Mutational analysis of a nanobody against a DUF3572 domain-containing protein

The surface covered by the nanobody was a largely helical face of a DUF3572 domain-containing protein from Devosiaceae, where alanines and larger nonpolar side chains lay among polar and charged ones.

Target sequence, possibly a single domain of the protein: MRDRVDTQELLAVGDACLSWLAADVNELERFMALAGYSPQRLRESVGTRALAEGLVDYFGRHEALLLAMCANAGLDVNRVMRLWHGLNPQS

Starting nanobody (VHH): QLQLVESGGGLVQAGGSMRLSCAASGSIEDDIMGWHRQAPGKQRELVAAILPTTISYDDSVKGRFTISRDNTKNTVYLQMNSLKVEDTAVYYCARIELTPTLKQYWGQGTQVTVSS

Structure prediction before any mutation:
């Protein structure tokens, strides 16, 4: 993935996603299992682009979570979906 | 067994300030810590979260509330400024322990009442 996705916006959305998961340990666990994060690796990855990409991908695949997180964080769901599509280009 | 005890709640006039504390019985340095609130008849909602290197806030409190952590006292704080009647709720401290068992802990809550 090149710089087609704004890194600053991606990191900000990723932080909002992670904060949302912090409210529900079961959902956090599901994300970690799917994205391959152990608890230790998650701690080490906070603030990285790689984690933000994984978080945006997770929320982009789960519409109900995405809508709830965007409402809580004051985010425009359409802008988040554009980030998600930018992260999922053709190979 | 880790315990979380909130304190600092009470009655305050709109426009006022209040600081909540959450004392943990053990180390919180490497965990996800957060403040949540629940107003009567509503679902509990995330207010602020603090991780080892980042902080996030609910949009409704940005610029008014500040979460911070003192790892030497195993305490998380929520500084609440410019309080509104809509901030009235029971505030709960929460911890997600980042270990292989991934446990979440809750305090018993502290009441914050903002009068007009």
């Amino acid at each position: 993935m090149r710089d087609r996705v704004d890194t600053q916006e991606l990191l900000a959305v990723g932080d909002a996603c992670l904060s949302w998961l912090a409210a529900d340990v079961n959902e956090l666990e599901r994300f970690m299992a799917l994205a391959g994060y152990s608890p230790q690796r998650l701690r080490e990855s906070v603030g990285t682009r790689a984690l933000a990409e994984g978080l945006v991908d997770y929320f982009g695949r789960h519409e109900a979570l995405l809508l709830a997180m965007c409402a809580n964080a004051g985010l425009d769901v359409n802008r988040v979906m554009r980030l998600w599509h930018g992260l999922n280009p053709q190979s | 067994q880790l315990q979380l005890v909130e304190s600092g709640g009470g009655l305050v006039q709109a426009g006022g300030s209040m600081r909540l504390s959450c004392a943990a019985s053990g180390s919180i340095e490497d965990d996800i810590m957060g403040w949540h609130r629940q107003a009567p008849g509503k679902q509990r909602e995330l207010v602020a979260a603090i991780l080892p290197t980042t902080i996030s806030y609910d949009d409704s409190v940005k610029g008014r509330f500040t979460i911070s952590r003192d790892n030497t006292k195993n305490t998380v704080y929520l500084q609440m400024n410019s309080l509104k009647v809509e901030d009235t709720a029971v505030y709960y401290c929460a911890r997600i322990e980042l270990t292989p068992t991934l446990k979440q802990y809750w305090g018993q809550g502290t009441q914050v009442t903002v009068s007009s």

Residues are numbered sequentially along each chain, not by an antibody scheme. All structures and effects on binding were computational predictions, and none was measured. Each variant was built from and compared with the reference, the best design up to that point. The first reference was the starting nanobody, which could not be placed reliably on the target. All mutations were in the binder.

1. A49->S/Q104->N was computed to be unfavorable. It added a hydroxyl in CDR2 and shortened an amide side chain in CDR3. Neither variant nor reference had a dependable pose, so contacts could not explain the result.

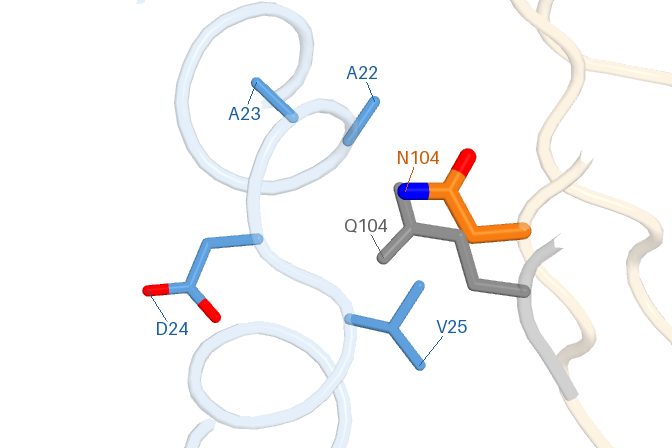
Q104->N near target A22, A23, D24 and V25, with the old side chain gray, the new one orange and target residues blue. Here and below, any dashes link polar atoms that lie close in one sampled model; the text counts only contacts that most of the models share.

2. With S56->Y/L98->G, predicted binding was weaker. CDR2 gained an aromatic ring while CDR3 lost a nonpolar side chain, and the binding geometry remained uncertain.

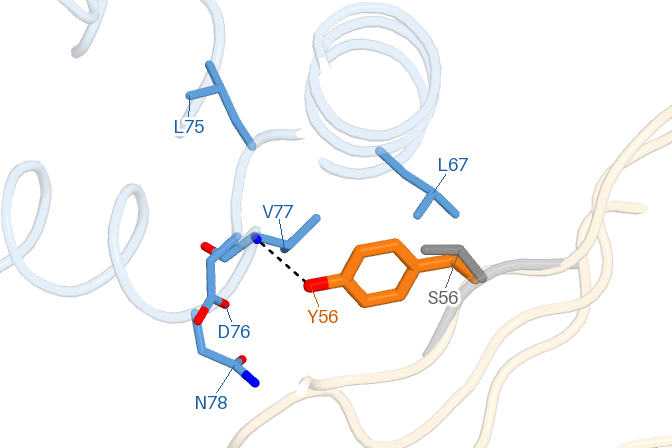
S56->Y near target L67, L75, D76 and V77, with the old binder laid onto the new pose.

3. The calculation disfavored T54->E/S56->H. Two small hydroxyl-bearing residues in CDR2 gave way to a carboxylate and an imidazole, without yielding an interface that could be interpreted.

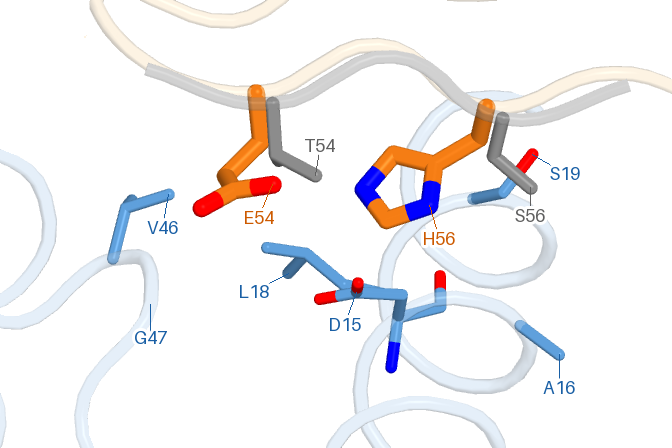
T54->E/S56->H near target D15, A16, S19 and V46.

4. T54->I/Q104->R was expected to hurt binding. It made CDR2 more hydrophobic and put a positive charge in CDR3, but left the nanobody's placement unresolved.

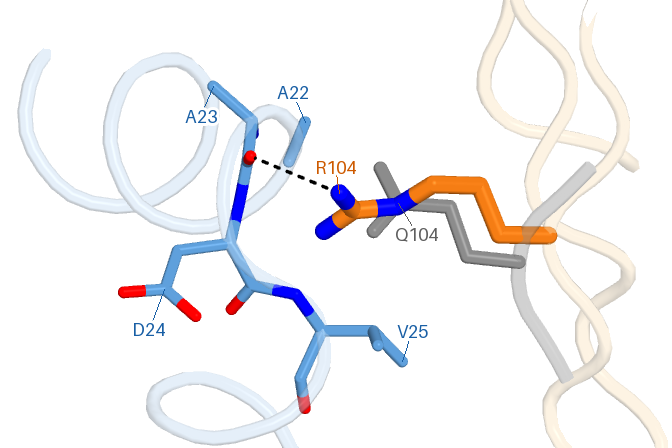
Q104->R with target residues A22 to V25.

5. For L102->F/Q104->M, the computed effect was unfavorable. An aromatic ring replaced leucine and a thioether replaced an amide in CDR3, again with no trustworthy contacts to explain the decline.

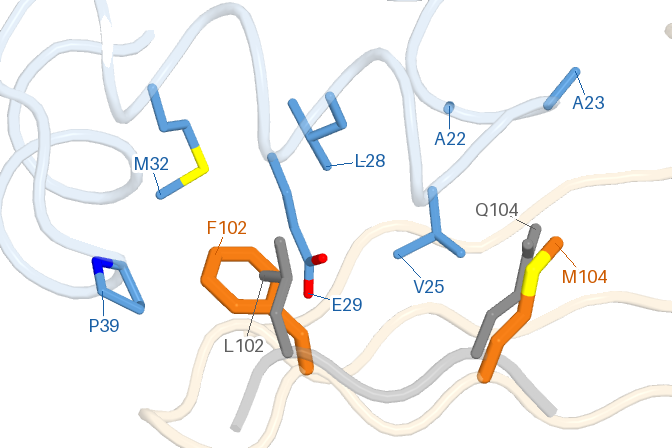
L102->F/Q104->M near target V25, L28, E29 and M32.

6. L98->Y/Q104->W gave weaker predicted binding. Large aromatic side chains can bury considerable surface, but these two in CDR3 did not settle the nanobody onto the target.

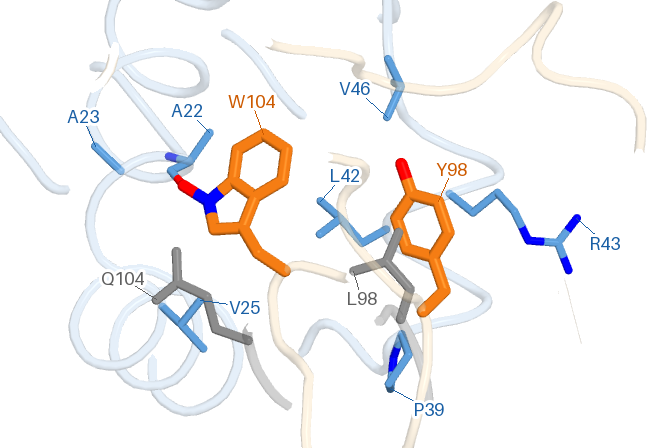
L98->Y/Q104->W near target A22, V25, P39 and R43.

7. D30->L/Q104->L was disfavored by the calculation. Leucines replaced an acid in CDR1 and an amide in CDR3, and no reliable pose emerged. The starting sequence remained the reference.

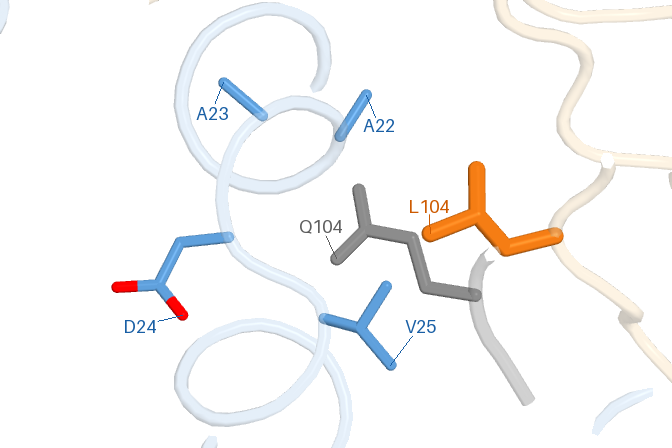
Q104->L beside target A22, A23, D24 and V25.

8. D30->Y/T99->G strengthened predicted binding and became the reference. The nanobody now had a credible pose, in which Y30 of CDR1 lay against target R43 and G99 of CDR3 only grazed target P39 and Q40. A tyrosine ring offers a broad face to an arginine side chain, while glycine may have relieved crowding or let the loop bend. Either mutation, or both, could have produced the gain.

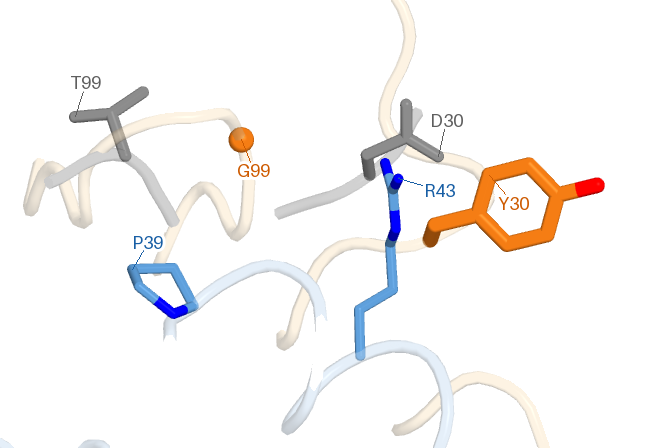
D30->Y/T99->G with target P39 and R43.

9. With S56->T/G99->W, predicted binding was much weaker. In the reference, binder S56 lightly contacted target A16 and S19, as G99 did target P39 and Q40, whereas the variant could no longer be placed reliably. Tryptophan may have been too large for the glycine site, although the added methyl at position 56 could also have contributed.

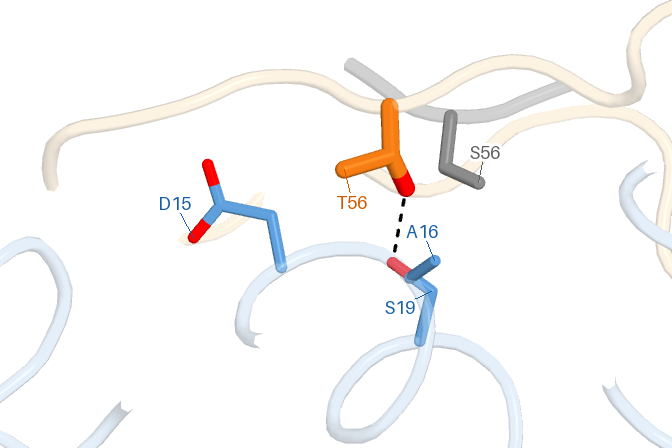
S56->T near target D15, A16 and S19.

10. The calculation strongly favored I55->L/I96->V, and both mutations were carried forward. In CDR3, I96 had rested on target A22, and the smaller valine met both A22 and V25. Position 55 in CDR2 made no consistent target contact before or after. Elsewhere, binder L51, P52 and L102 gained packing against target D15, V46 and E29, respectively. Binder T54 lost its hydrogen bond and packing with target D15, and binder D58 its hydrogen bond to target N72. This suggested a snugger fit that outweighed the lost polar contacts, though neither mutation was tested alone.

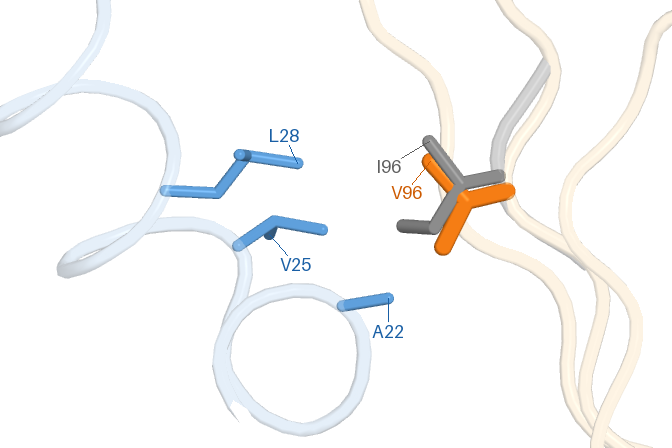
I96->V with target A22, V25 and L28.

11. Y30->W/G99->V was computed to be highly unfavorable. W30 kept the contact that tyrosine had made with target R43, and V99 pressed against target Q40 and R43, where glycine had only skimmed P39 and Q40. Binder T54 regained packing with target D15, and binder D58 and D59 formed hydrogen bonds with target N72. These added contacts did not explain the decline, though a branched residue may have strained a loop shape suited to glycine.

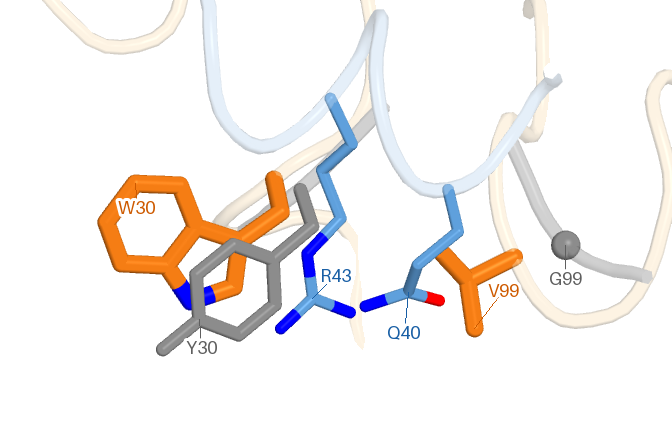
Y30->W/G99->V beside target Q40 and R43.

12. L51->Y greatly weakened predicted binding. This CDR2 leucine had fitted against target D15, L18 and V46. Tyrosine retained only the last two, and the pose shifted. Binder I32 and H36 lost their contacts with target L18 and A23, respectively, binder L46 moved from target S19 to A23, and binder T54 met target D15 and S19. The longer, rigid side chain probably could not fit without displacing its neighbors from the target helix.

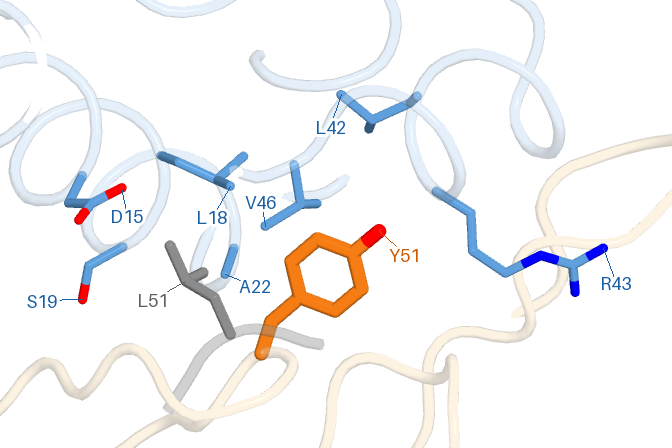
L51->Y among target D15, L18, S19 and V46.

13. T54->F/Q104->I was expected to hurt binding severely. In the reference, binder T54 just brushed target V46, while Q104 lay against target V25 and hydrogen-bonded to the backbone of A22 and A23. The variant had no dependable pose. Isoleucine's side chain cannot form such bonds, but that loss could not be separated from the added bulk at position 54.

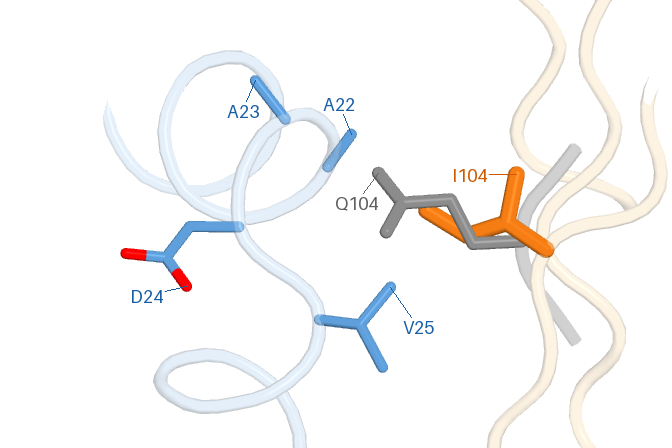
Q104->I near target residues A22 to V25.

14. V96->I/G99->Y was strongly disfavored by the calculation. The reference pose, with V96 on target A22 and V25 and G99 near target P39 and Q40, gave way to an uncertain one. Because isoleucine had been compatible with a defined pose in variant 8, losing glycine was a plausible cause, although the reversion may also have been costly.

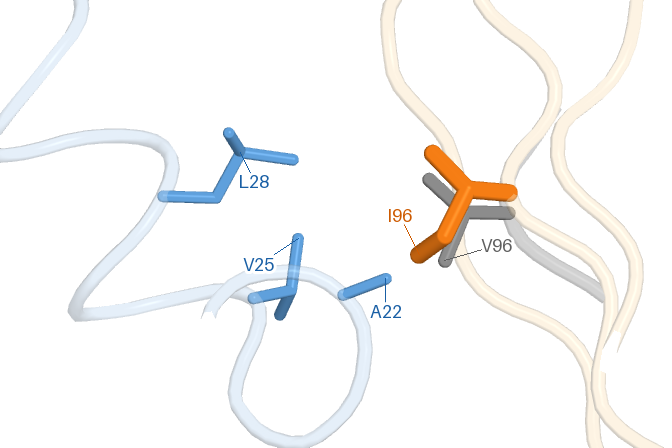
V96->I beside target A22, V25 and L28.

15. T54->I was computed to be favorable and was retained in the reference. Threonine had marginally contacted target V46, and isoleucine made no persistent target contact, so direct packing did not explain the gain. Binder L98 acquired a contact with target P39, suggesting an indirect adjustment of the interface. The same mutation had appeared in the disfavored variant 4, but on a different background and alongside Q104->R.

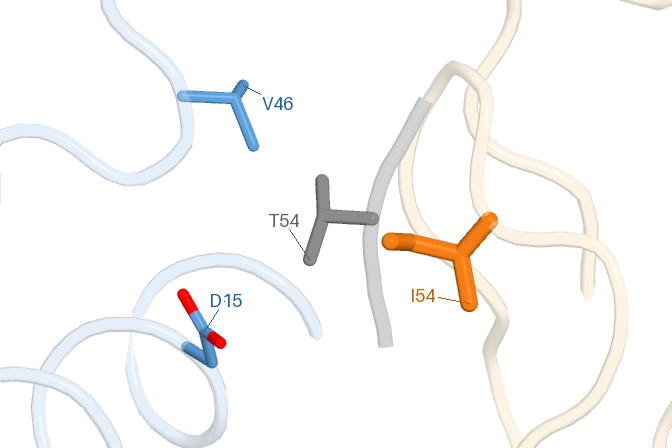
T54->I with target D15 and V46.

16. After Q104->K, predicted binding was far weaker. In the current reference, Q104 lay against target V25 without its earlier hydrogen bonds. Lysine kept that contact and bonded to the backbone of target A22 and A23, but binder V96 lost target V25 and binder L98 lost target P39. The longer, charged side chain may have disturbed CDR3 packing by more than its hydrogen bonds repaid.

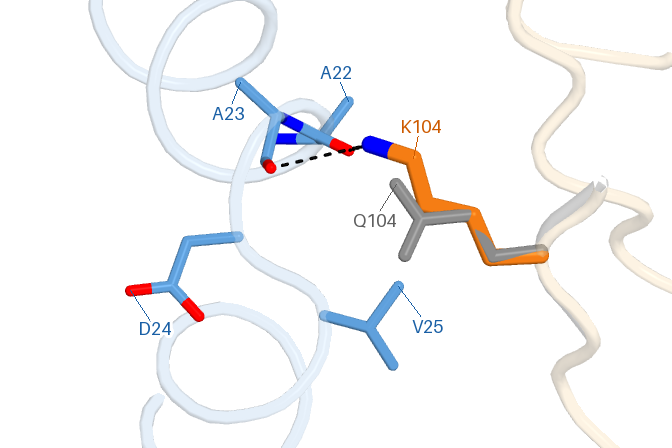
Q104->K near target A22, A23, D24 and V25.

The best design overall was variant 15, which carried D30->Y/T54->I/I55->L/I96->V/T99->G. Its interface was modelled with confidence, and its predicted binding was much stronger than that of the starting nanobody.

Final sequence: QLQLVESGGGLVQAGGSMRLSCAASGSIEYDIMGWHRQAPGKQRELVAAILPTILSYDDSVKGRFTISRDNTKNTVYLQMNSLKVEDTAVYYCARVELGPTLKQYWGQGTQVTVSS

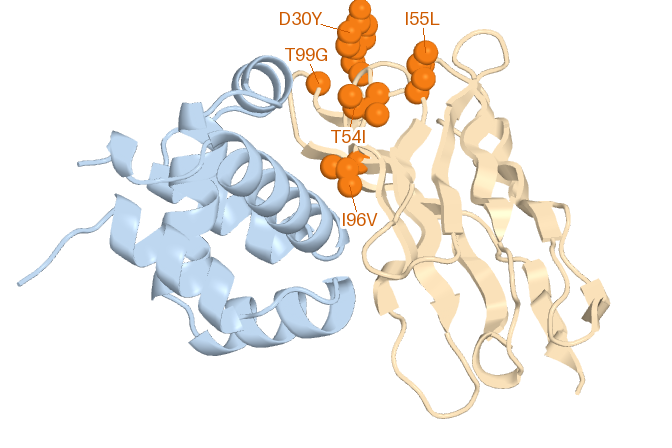
The final complex, with the target pale blue, the binder pale orange and side chains that differ from the start as orange spheres.

Against this target, the predictions favored close packing by mostly medium-sized, nonpolar side chains. In CDR3, V96 covered target A22 and V25, L98 met P39 and R43, and L102 spanned V25, L28, E29 and M32. CDR1 placed the aromatic Y30 on target R43 and I32 on L18 and A22. CDR2 set the small A49 against target S19, L51 against D15, L18 and V46, and P52 against V46. The framework also took part, with H36 on target A23, V61 on A73, and L46 on W20 with a backbone hydrogen bond to N72. Most of these binder positions were not tested individually.

The predictions also favored isoleucine over threonine at binder position 54, despite its lack of steady contact, and keeping leucine at 51, glycine at 99 and the neutral glutamine at 104. They argued most directly against tyrosine at 51 and lysine at 104, each tested alone. Every other replacement of Q104, and every replacement of G99, was also disfavored, though always with a second mutation. Extra bulk and extra hydrogen bonds were poor guides to predicted binding, and the calculations appeared to favor preserving the fit of the loops across the target helices.